Substitutions in a nanobody against a DUF4258 domain protein

The nanobody covered a surface where a helix carrying histidines and a lysine lies beside a sheet of hydrophobic side chains interspersed with charged ones. The target was a DUF4258 domain-containing protein from Candidatus Lindowbacteria bacterium RIFCSPLOWO2_12_FULL_62_27. All structures and changes in binding described here came from computer prediction, and none was measured at the bench.

Target sequence: MTIIITRNAAMHILKHAVSTQEIRQAERDPVRVIARSRAAFNIVYARTHAGRLLVIVIERRPAGQFLITARDMAPWEKRFYRKKRKTRREDETD

Starting nanobody: QVQLVESGGGLVQVGGSLRLSCVVSGSLFSFLAVGWYRQAPGKRREMVADIDDFGDTKYAGSVKGRFTISRDNAKKTSYLQMNNVKPEDTGVYYCRLGLYRAYWGQGTQVTVSS

Backbone model:
């Protein structure tokens, strides 16, 4: 689903040197990994066109899925992402 | 099922120091801002300090230079160090996660005595 990016959220992720364009690229990553929480949020592990590996946190609200934050993956998150190849749709290589 | 538990409240003399802790359950802690709020009897709950996931802090003007917020992501804990406390710092202190849906702790009482 499309991630809703408010002006404040876009400004916040700039603290992590992440642009809204990178969020849109990661959103369309065919091998993105989504971890759904019982709380009203999702954690999206995905890569950009440049191969940058991001962790994206969104909150599920009545009006849709809103961006909370995004940053580079930590080493353990990269390992998690690489292991979860099951969510890839078109590319079998890591 | 996010839970927040504040602790460290109590009686403290004017000019004294006290450290509050907020322990957060679940895996979300490192992604979220944590805010400390306080409520005196008959008053609205007011923001005291905030620390975001990047580590940037904000303070209410009444506590700048006296209070310090910090976080330890490994312990899923935020700390509020209260120095040079004043009578107007008396109240119940709450922590809150920075989500649209509010998650609050139960509160911890701080009483500043002369």
């Amino acid at each position: 689903m499309t991630i809703i990016i408010t002006r404040n959220a876009a400004m916040h992720i700039l603290k992590h040197a992440v642009s809204t364009q990178e969020i849109r690229q990661a959103e369309r990553d065919p091998v993105r990994v989504i971890a759904r929480s019982r709380a009203a949020f999702n954690i999206v592990y995905a890569r950009t066109h440049a191969g940058r590996l991001l962790v994206i946190v969104i909150e599920r609200r009545p009006a849709g899925q809103f961006l909370i934050t995004a940053r580079d993956m930590a080493p353990w998150e990269k390992r998690f992402y690489r292991k979860k190849r099951k969510t890839r749709r078109e590319d079998e290589t890591d | 099922q996010v839970q927040l538990v504040e602790s460290g409240g109590g009686l403290v003399q004017v000019g004294g120091s006290l450290r509050l802790s907020c322990v957060v359950s679940g895996s979300l802690f490192s992604f979220l801002a944590v805010g400390w709020y306080r409520q005196a009897p008959g008053k609205r709950r007011e923001m005291v300090a905030d620390i975001d996931d990047f580590g940037d802090t904000k303070y209410a003007g009444s506590v700048k230079g006296r209070f310090t917020i910090s976080r330890d992501n490994a312990k899923k804990t935020s700390y509020l160090q209260m120095n040079n406390v004043k009578p107007e710092d008396t109240g119940v202190y709450y922590c809150r996660l920075g989500l649209y849906r509010a998650y609050w702790g139960q509160g911890t009482q701080v009483t500043v005595s002369s």

Residues are numbered sequentially along each chain, without an antibody numbering scheme. Every substitution was in the nanobody, and each variant was built on and compared with the best design so far, the incumbent.

1. F31G and D56E were made together. Phe31, in CDR1, had packed against the target's Ile43, Val55 and Val57, while Asp56, in CDR2, had formed a salt bridge with target Lys15. The variant scored far below the starting design and was dropped. No reliable pose emerged. Glycine removes the side chain and loosens the backbone, and glutamate moves the charge farther out, so either could have been responsible.

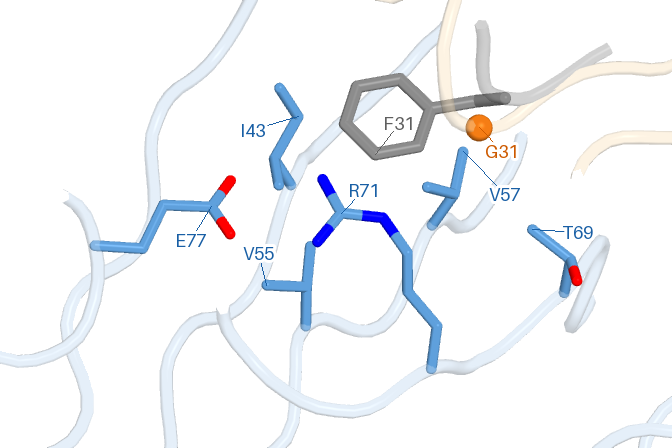
F31G near target Ile43, Val55 and Val57, with the old side chain in gray, the new one in orange and target residues in blue. In every panel, a dashed line is a polar contact in that particular model; the text follows the consensus of the predictions, so the two can differ.

2. L32E replaced a CDR1 leucine that only grazed target Ile68. The calculation strongly disfavored it, so Leu32 stayed. The complex could not be modelled with confidence, and such a light contact hardly explains the loss. Possibly the leucine supported the loop's shape, or a charge was poorly tolerated beside the hydrophobic sheet.

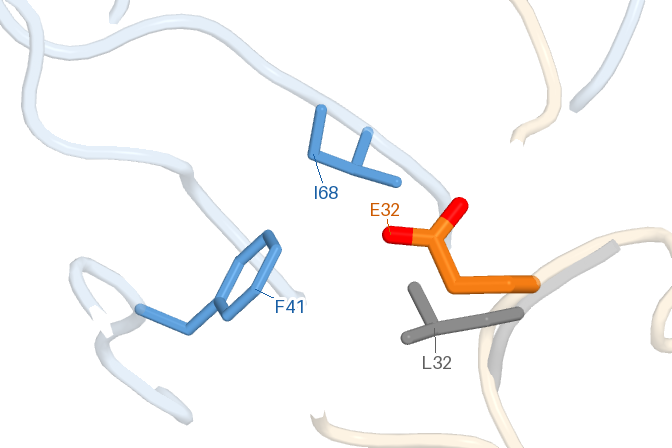
L32E with target Phe41 and Ile68.

3. L32Y was paired with Y100K. Leu32 had its marginal contact with Ile68, and Tyr100, in CDR3, had rested against target Glu59 and Arg61. This pair came out far behind in the prediction and was discarded. Its placement on the target was uncertain. Lysine might have been repelled by Arg61, or tyrosine might have crowded position 32, but the effects could not be separated.

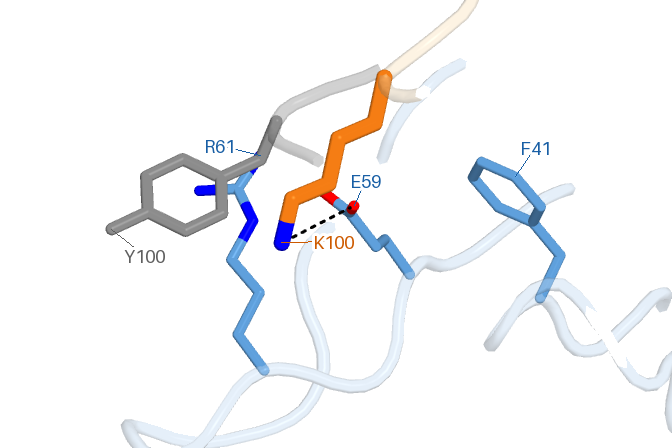
Y100K with target Phe41, Glu59 and Arg61.

4. D56Y exchanged the aspartate that paired with target Lys15 for a neutral aromatic residue. The variant ranked worse, and Asp56 was retained. There was no trustworthy pose to inspect, but tyrosine cannot form a salt bridge, which suggests that the charge pairing was useful.

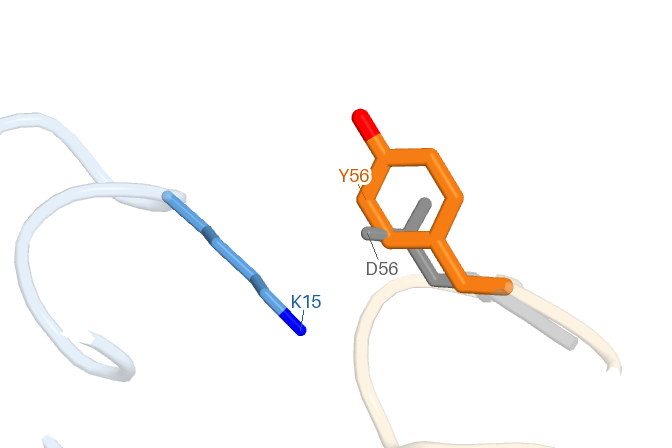
D56Y beside target Lys15.

5. F31R and L99R placed arginines in CDR1 and CDR3. Phe31 had lain on the target's Ile43, Val55 and Val57, and Leu99 on its Ile68. The modelled interaction got much weaker, leaving the starting design in place. The prediction did not settle on a convincing complex. Long cationic side chains may have suited this partly hydrophobic, arginine-bordered surface poorly, though neither was tested alone.

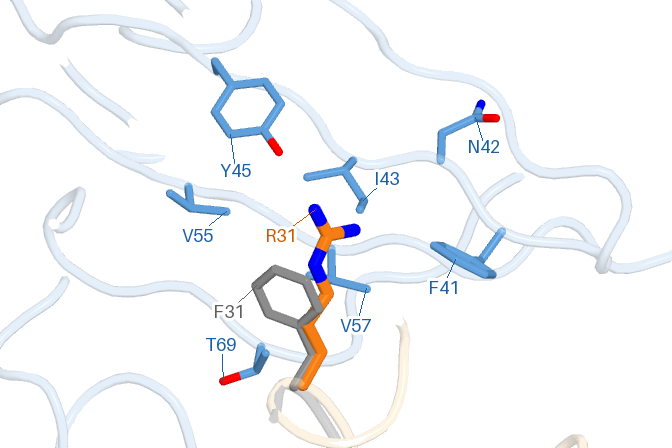
F31R, with the variant laid onto the earlier design's pose, near target Ile43, Val55 and Val57.

6. D52E lengthened a CDR2 side chain that had packed on target His12 and formed a salt bridge with Lys15. It scored below the incumbent and was not kept. The resulting pose was too uncertain to read. Since the charge was unchanged, the shorter reach of aspartate probably mattered, either against the helix or within the loop itself.

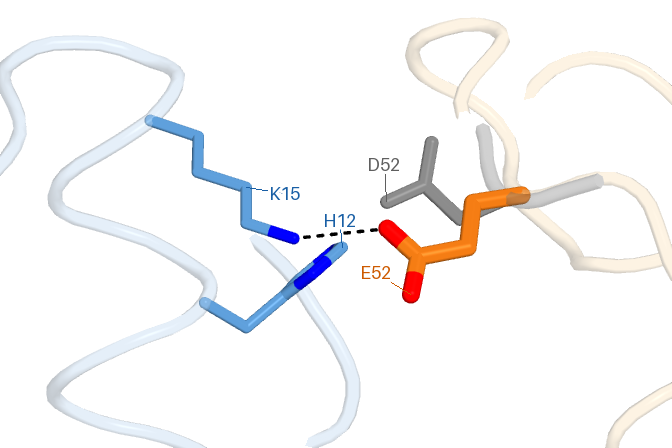
D52E with target His12 and Lys15.

7. G26F was combined with L99T. Gly26, in CDR1, had made no consistent contact with the target, and Leu99 had packed on Ile68. The variant ranked far better and became the incumbent, carrying both substitutions forward. Phe26 now lay against target Ala39 and Phe41, and Thr99 also packed on Phe41, while the nanobody's Phe31 lost contact with Ile43. Enclosing the target's aromatic ring between CDR1 and CDR3 plausibly helped, although the gain could not be assigned to either substitution.

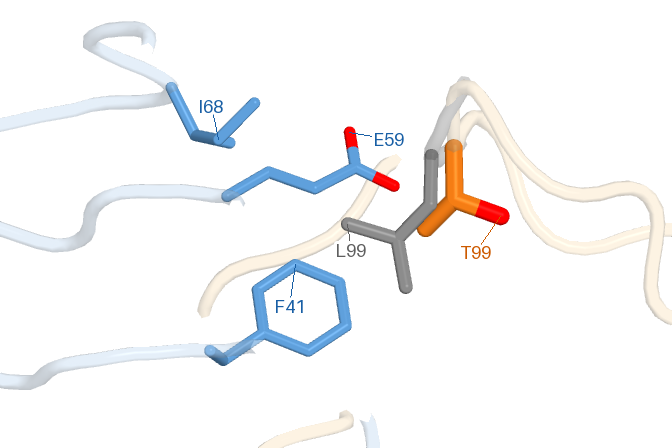
L99T with target Phe41, Glu59 and Ile68.

8. F31D and R101T were introduced together. In the incumbent, Phe31 packed on target Val55, Val57, Thr69 and Arg71, and Arg101, in CDR3, only brushed Glu59. The calculation favored the pair, and both were adopted. Asp31 still touched Val57 and formed a salt bridge with Arg71, while Thr101 hydrogen-bonded to Glu59 through both backbone and side chain. The nanobody's Tyr100 gained packing on Glu59 and Phe66 and a hydrogen bond to the backbone of Leu67. Meanwhile, its Leu32 stopped packing on Phe41, and its Asp53 on Thr69. The new charge pair, a better seated CDR3, or both could have outweighed those losses.

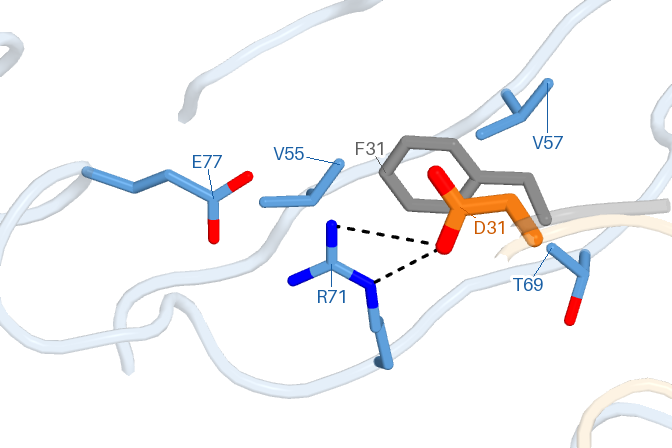
F31D with target Val55, Val57, Thr69 and Arg71.

9. F54V shrank a CDR2 residue that had packed against target Lys15 and His16. The variant came out ahead in the prediction, and Val54 joined the incumbent. Valine touched the same residues, so the contacts did not explain the improvement. A compact side chain may simply have fitted more easily against the helix.

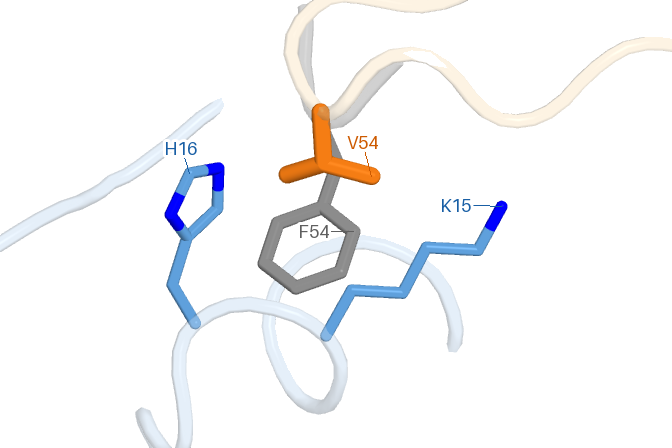
F54V against target Lys15 and His16.

10. D53N was made along with Y100T. Asp53, in CDR2, had hydrogen-bonded to target His12, His16 and Thr69. By now Tyr100 packed on Thr6, Glu59, Arg61, Phe66, Leu67 and Ile68, with hydrogen bonds to Thr6 and the backbone of Leu67, and from its own backbone to Glu59. The variant scored far below the incumbent and was set aside. Asn53 kept the same hydrogen-bond partners, but Thr100 reached only Arg61. The nanobody's Thr101 lost its backbone bond to Glu59, while its Leu32 regained Phe41. Losing the tyrosine's broad contact was a likely cause, though neutralizing position 53 may have added to it.

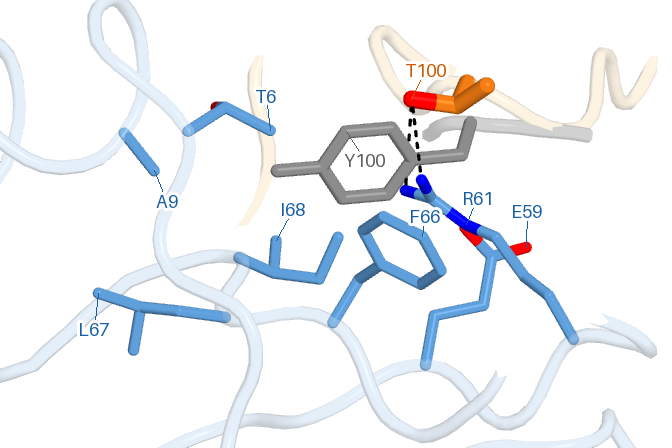
Y100T among target Thr6, Glu59, Arg61, Phe66, Leu67 and Ile68.

11. G98P and Y100T both altered CDR3. Gly98 had lightly touched target Ile68, and Tyr100 had spanned the area from Thr6 to Glu59 and Arg61. The modelled interaction got weaker, and neither substitution was kept. Pro98 made no stable contact, and Thr100 hydrogen-bonded to Glu59 and Arg61 without reproducing the ring's packing. The nanobody's Thr101 lost its bonds to Glu59, its Tyr103 shifted from Phe41 to Ala39, and its Leu32 met Phe41. The missing ring probably contributed, and proline may also have reshaped the loop.

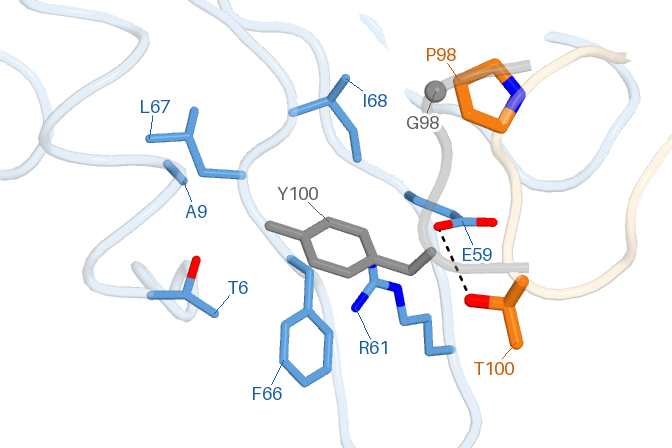
Y100T and G98P, shown with target Thr6, Glu59, Arg61, Phe66 and Ile68.

12. Y100E changed only the tyrosine, which had lain among target Thr6, Glu59, Arg61, Phe66, Leu67 and Ile68. It ranked worse, so Tyr100 remained. Glu100 kept the backbone bond to Glu59 and both packed on Arg61 and formed a salt bridge with it, but the other contacts disappeared. This isolated change suggested that a complementary charge could not make up for the ring and its hydroxyl.

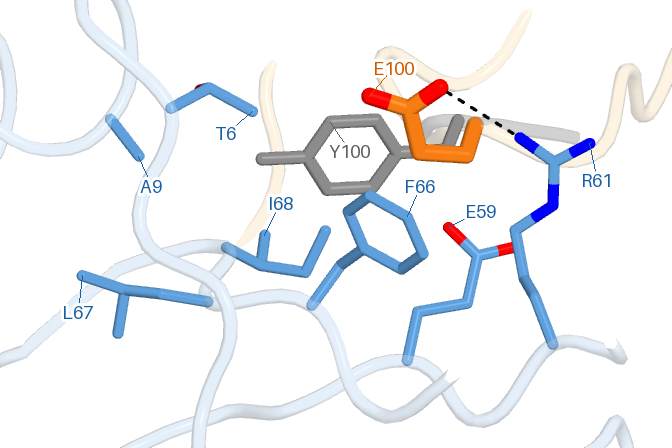
Y100E with target Thr6, Glu59, Arg61, Phe66, Leu67 and Ile68.

13. L28N accompanied Y100G. Leu28, in CDR1, had packed on target Phe41 and Ile43, and Tyr100 had filled its site beside Phe66 and Leu67. The pair was heavily disfavored by the calculation and went no further. Asn28 retained only Ile43, and Gly100 scarcely reached Glu59 and Arg61. The nanobody's Leu32 picked up Phe41, and its Tyr103 bonded to the backbone of Ala40. Those additions apparently could not offset the emptied tyrosine site, and the share due to Asn28 was unclear.

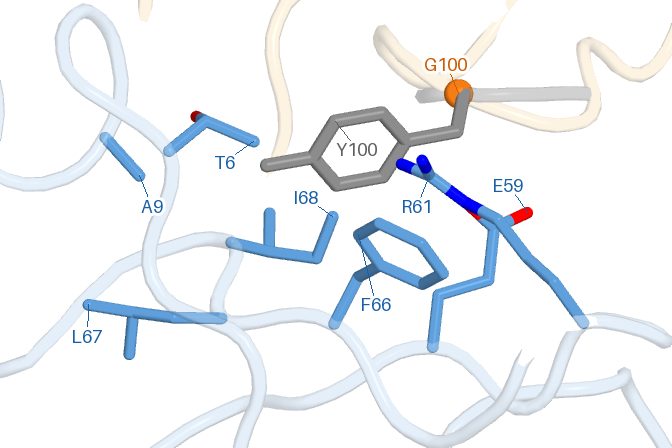
Y100G with target Thr6, Glu59, Arg61, Phe66 and Leu67.

14. L28W and D53S enlarged one side chain and shortened another. Leu28 had contacted target Phe41 and Ile43, and Asp53 had bonded to His12, His16 and Thr69. The variant fell far behind in the prediction, and the incumbent stood. Trp28 left Phe41, packed on Ala35 and Ile43, and hydrogen-bonded to Tyr45, while Ser53 only skimmed the histidines. Elsewhere in the nanobody, Asp52 lost its packing on His12 and Tyr100 lost Thr6, although Leu32 gained Phe41 and Tyr103 gained Ala39. The broken hydrogen-bond network offered one explanation, and displacement by the bulky tryptophan another.

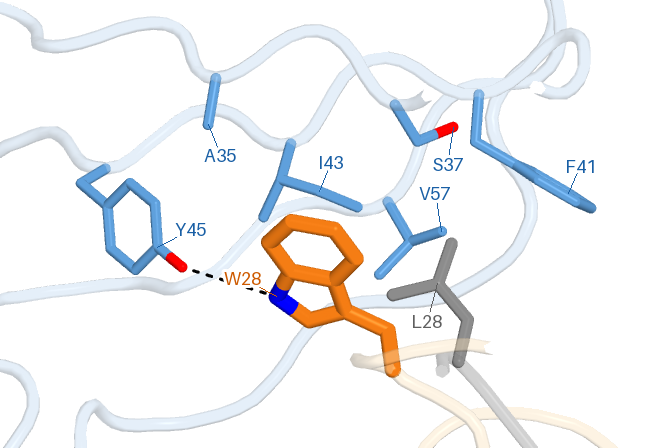
L28W with target Ala35, Phe41, Ile43 and Tyr45.

15. F26H and L28A both changed CDR1. Phe26 had rested on target Ala39 and Phe41, and Leu28 on Phe41 and Ile43. The variant ranked about level with the incumbent, which was kept. His26 preserved the phenylalanine's contacts, Ala28 had little contact beyond a trace with Ile43, and the nanobody's Tyr103 lost Phe41. It seemed that another flat ring could serve at position 26 and that, at least in this pairing, the leucine's bulk was dispensable.

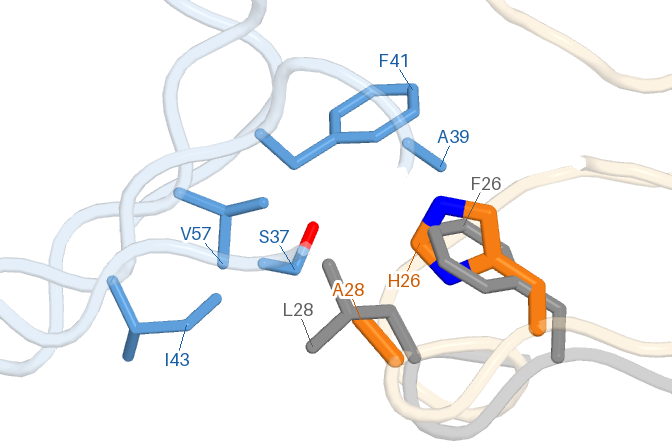
F26H and L28A with target Ala39, Phe41 and Ile43.

16. L28E was joined by L32P. Leu28 had packed on target Phe41 and Ile43, whereas Leu32 had made only glancing contact with Ile68. The variant scored far below the incumbent and was rejected. No dependable pose was obtained. A carboxylate against hydrophobic residues or a proline distorting CDR1 could each have caused the loss.

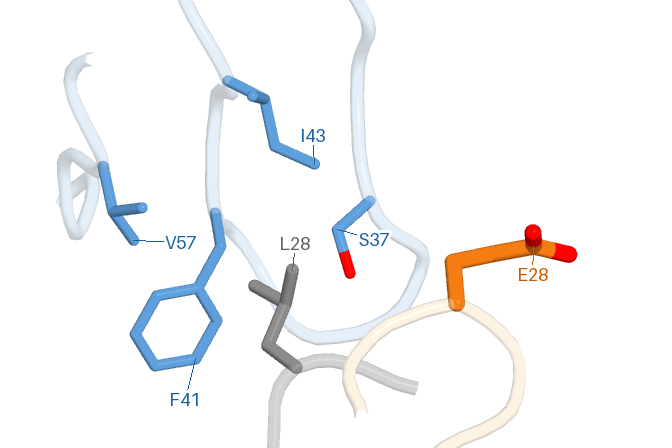
L28E, with the variant laid onto the earlier design's pose, near target Phe41, Ile43 and Val57.

The best design overall was variant 9, carrying G26F, F31D, F54V, L99T and R101T. It ranked far better than the starting nanobody, and its interface was predicted with confidence.

Final nanobody: QVQLVESGGGLVQVGGSLRLSCVVSFSLFSDLAVGWYRQAPGKRREMVADIDDVGDTKYAGSVKGRFTISRDNAKKTSYLQMNNVKPEDTGVYYCRLGTYTAYWGQGTQVTVSS

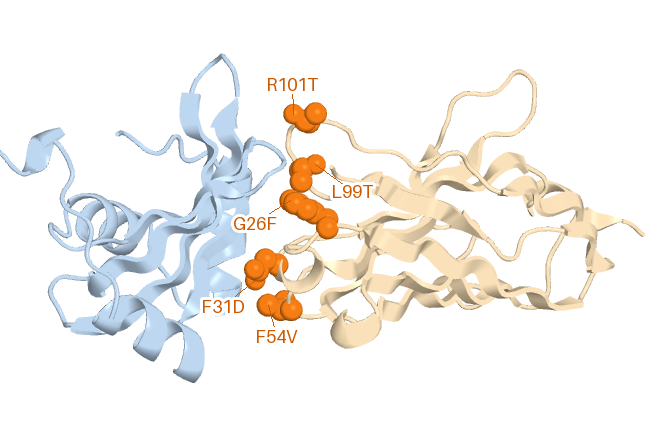
The whole final complex, with the target in pale blue, the nanobody in pale orange and the side chains that differ from the start as orange spheres.

On the target's helix, the predictions favored short acidic side chains from CDR2: Asp52 and Asp56 paired with Lys15, and Asp53 bonded to His12, His16 and nearby Thr69. A compact valine was preferred to phenylalanine at position 54. In CDR3 they favored Tyr100, whose ring and hydrogen bonds linked the target's Thr6 with the strands bearing Glu59 and Phe66. Every variant that replaced it ranked worse.

Around target Phe41, the favored arrangement was a ring at binder position 26, supported by Leu28, Thr99 and Tyr103, although alanine at 28 was tolerated alongside His26. Asp31 facing target Arg71 and Thr101 facing Glu59 were favored as a pair. The predictions argued against lengthening Asp52, putting tyrosine in place of Asp56, making position 100 acidic, or placing a charge at Leu32 despite its slight contact. With less certainty, because they were tested only in combinations, they also disfavored replacing Asp53, putting arginines at 31 and 99, and introducing prolines at 32 or 98.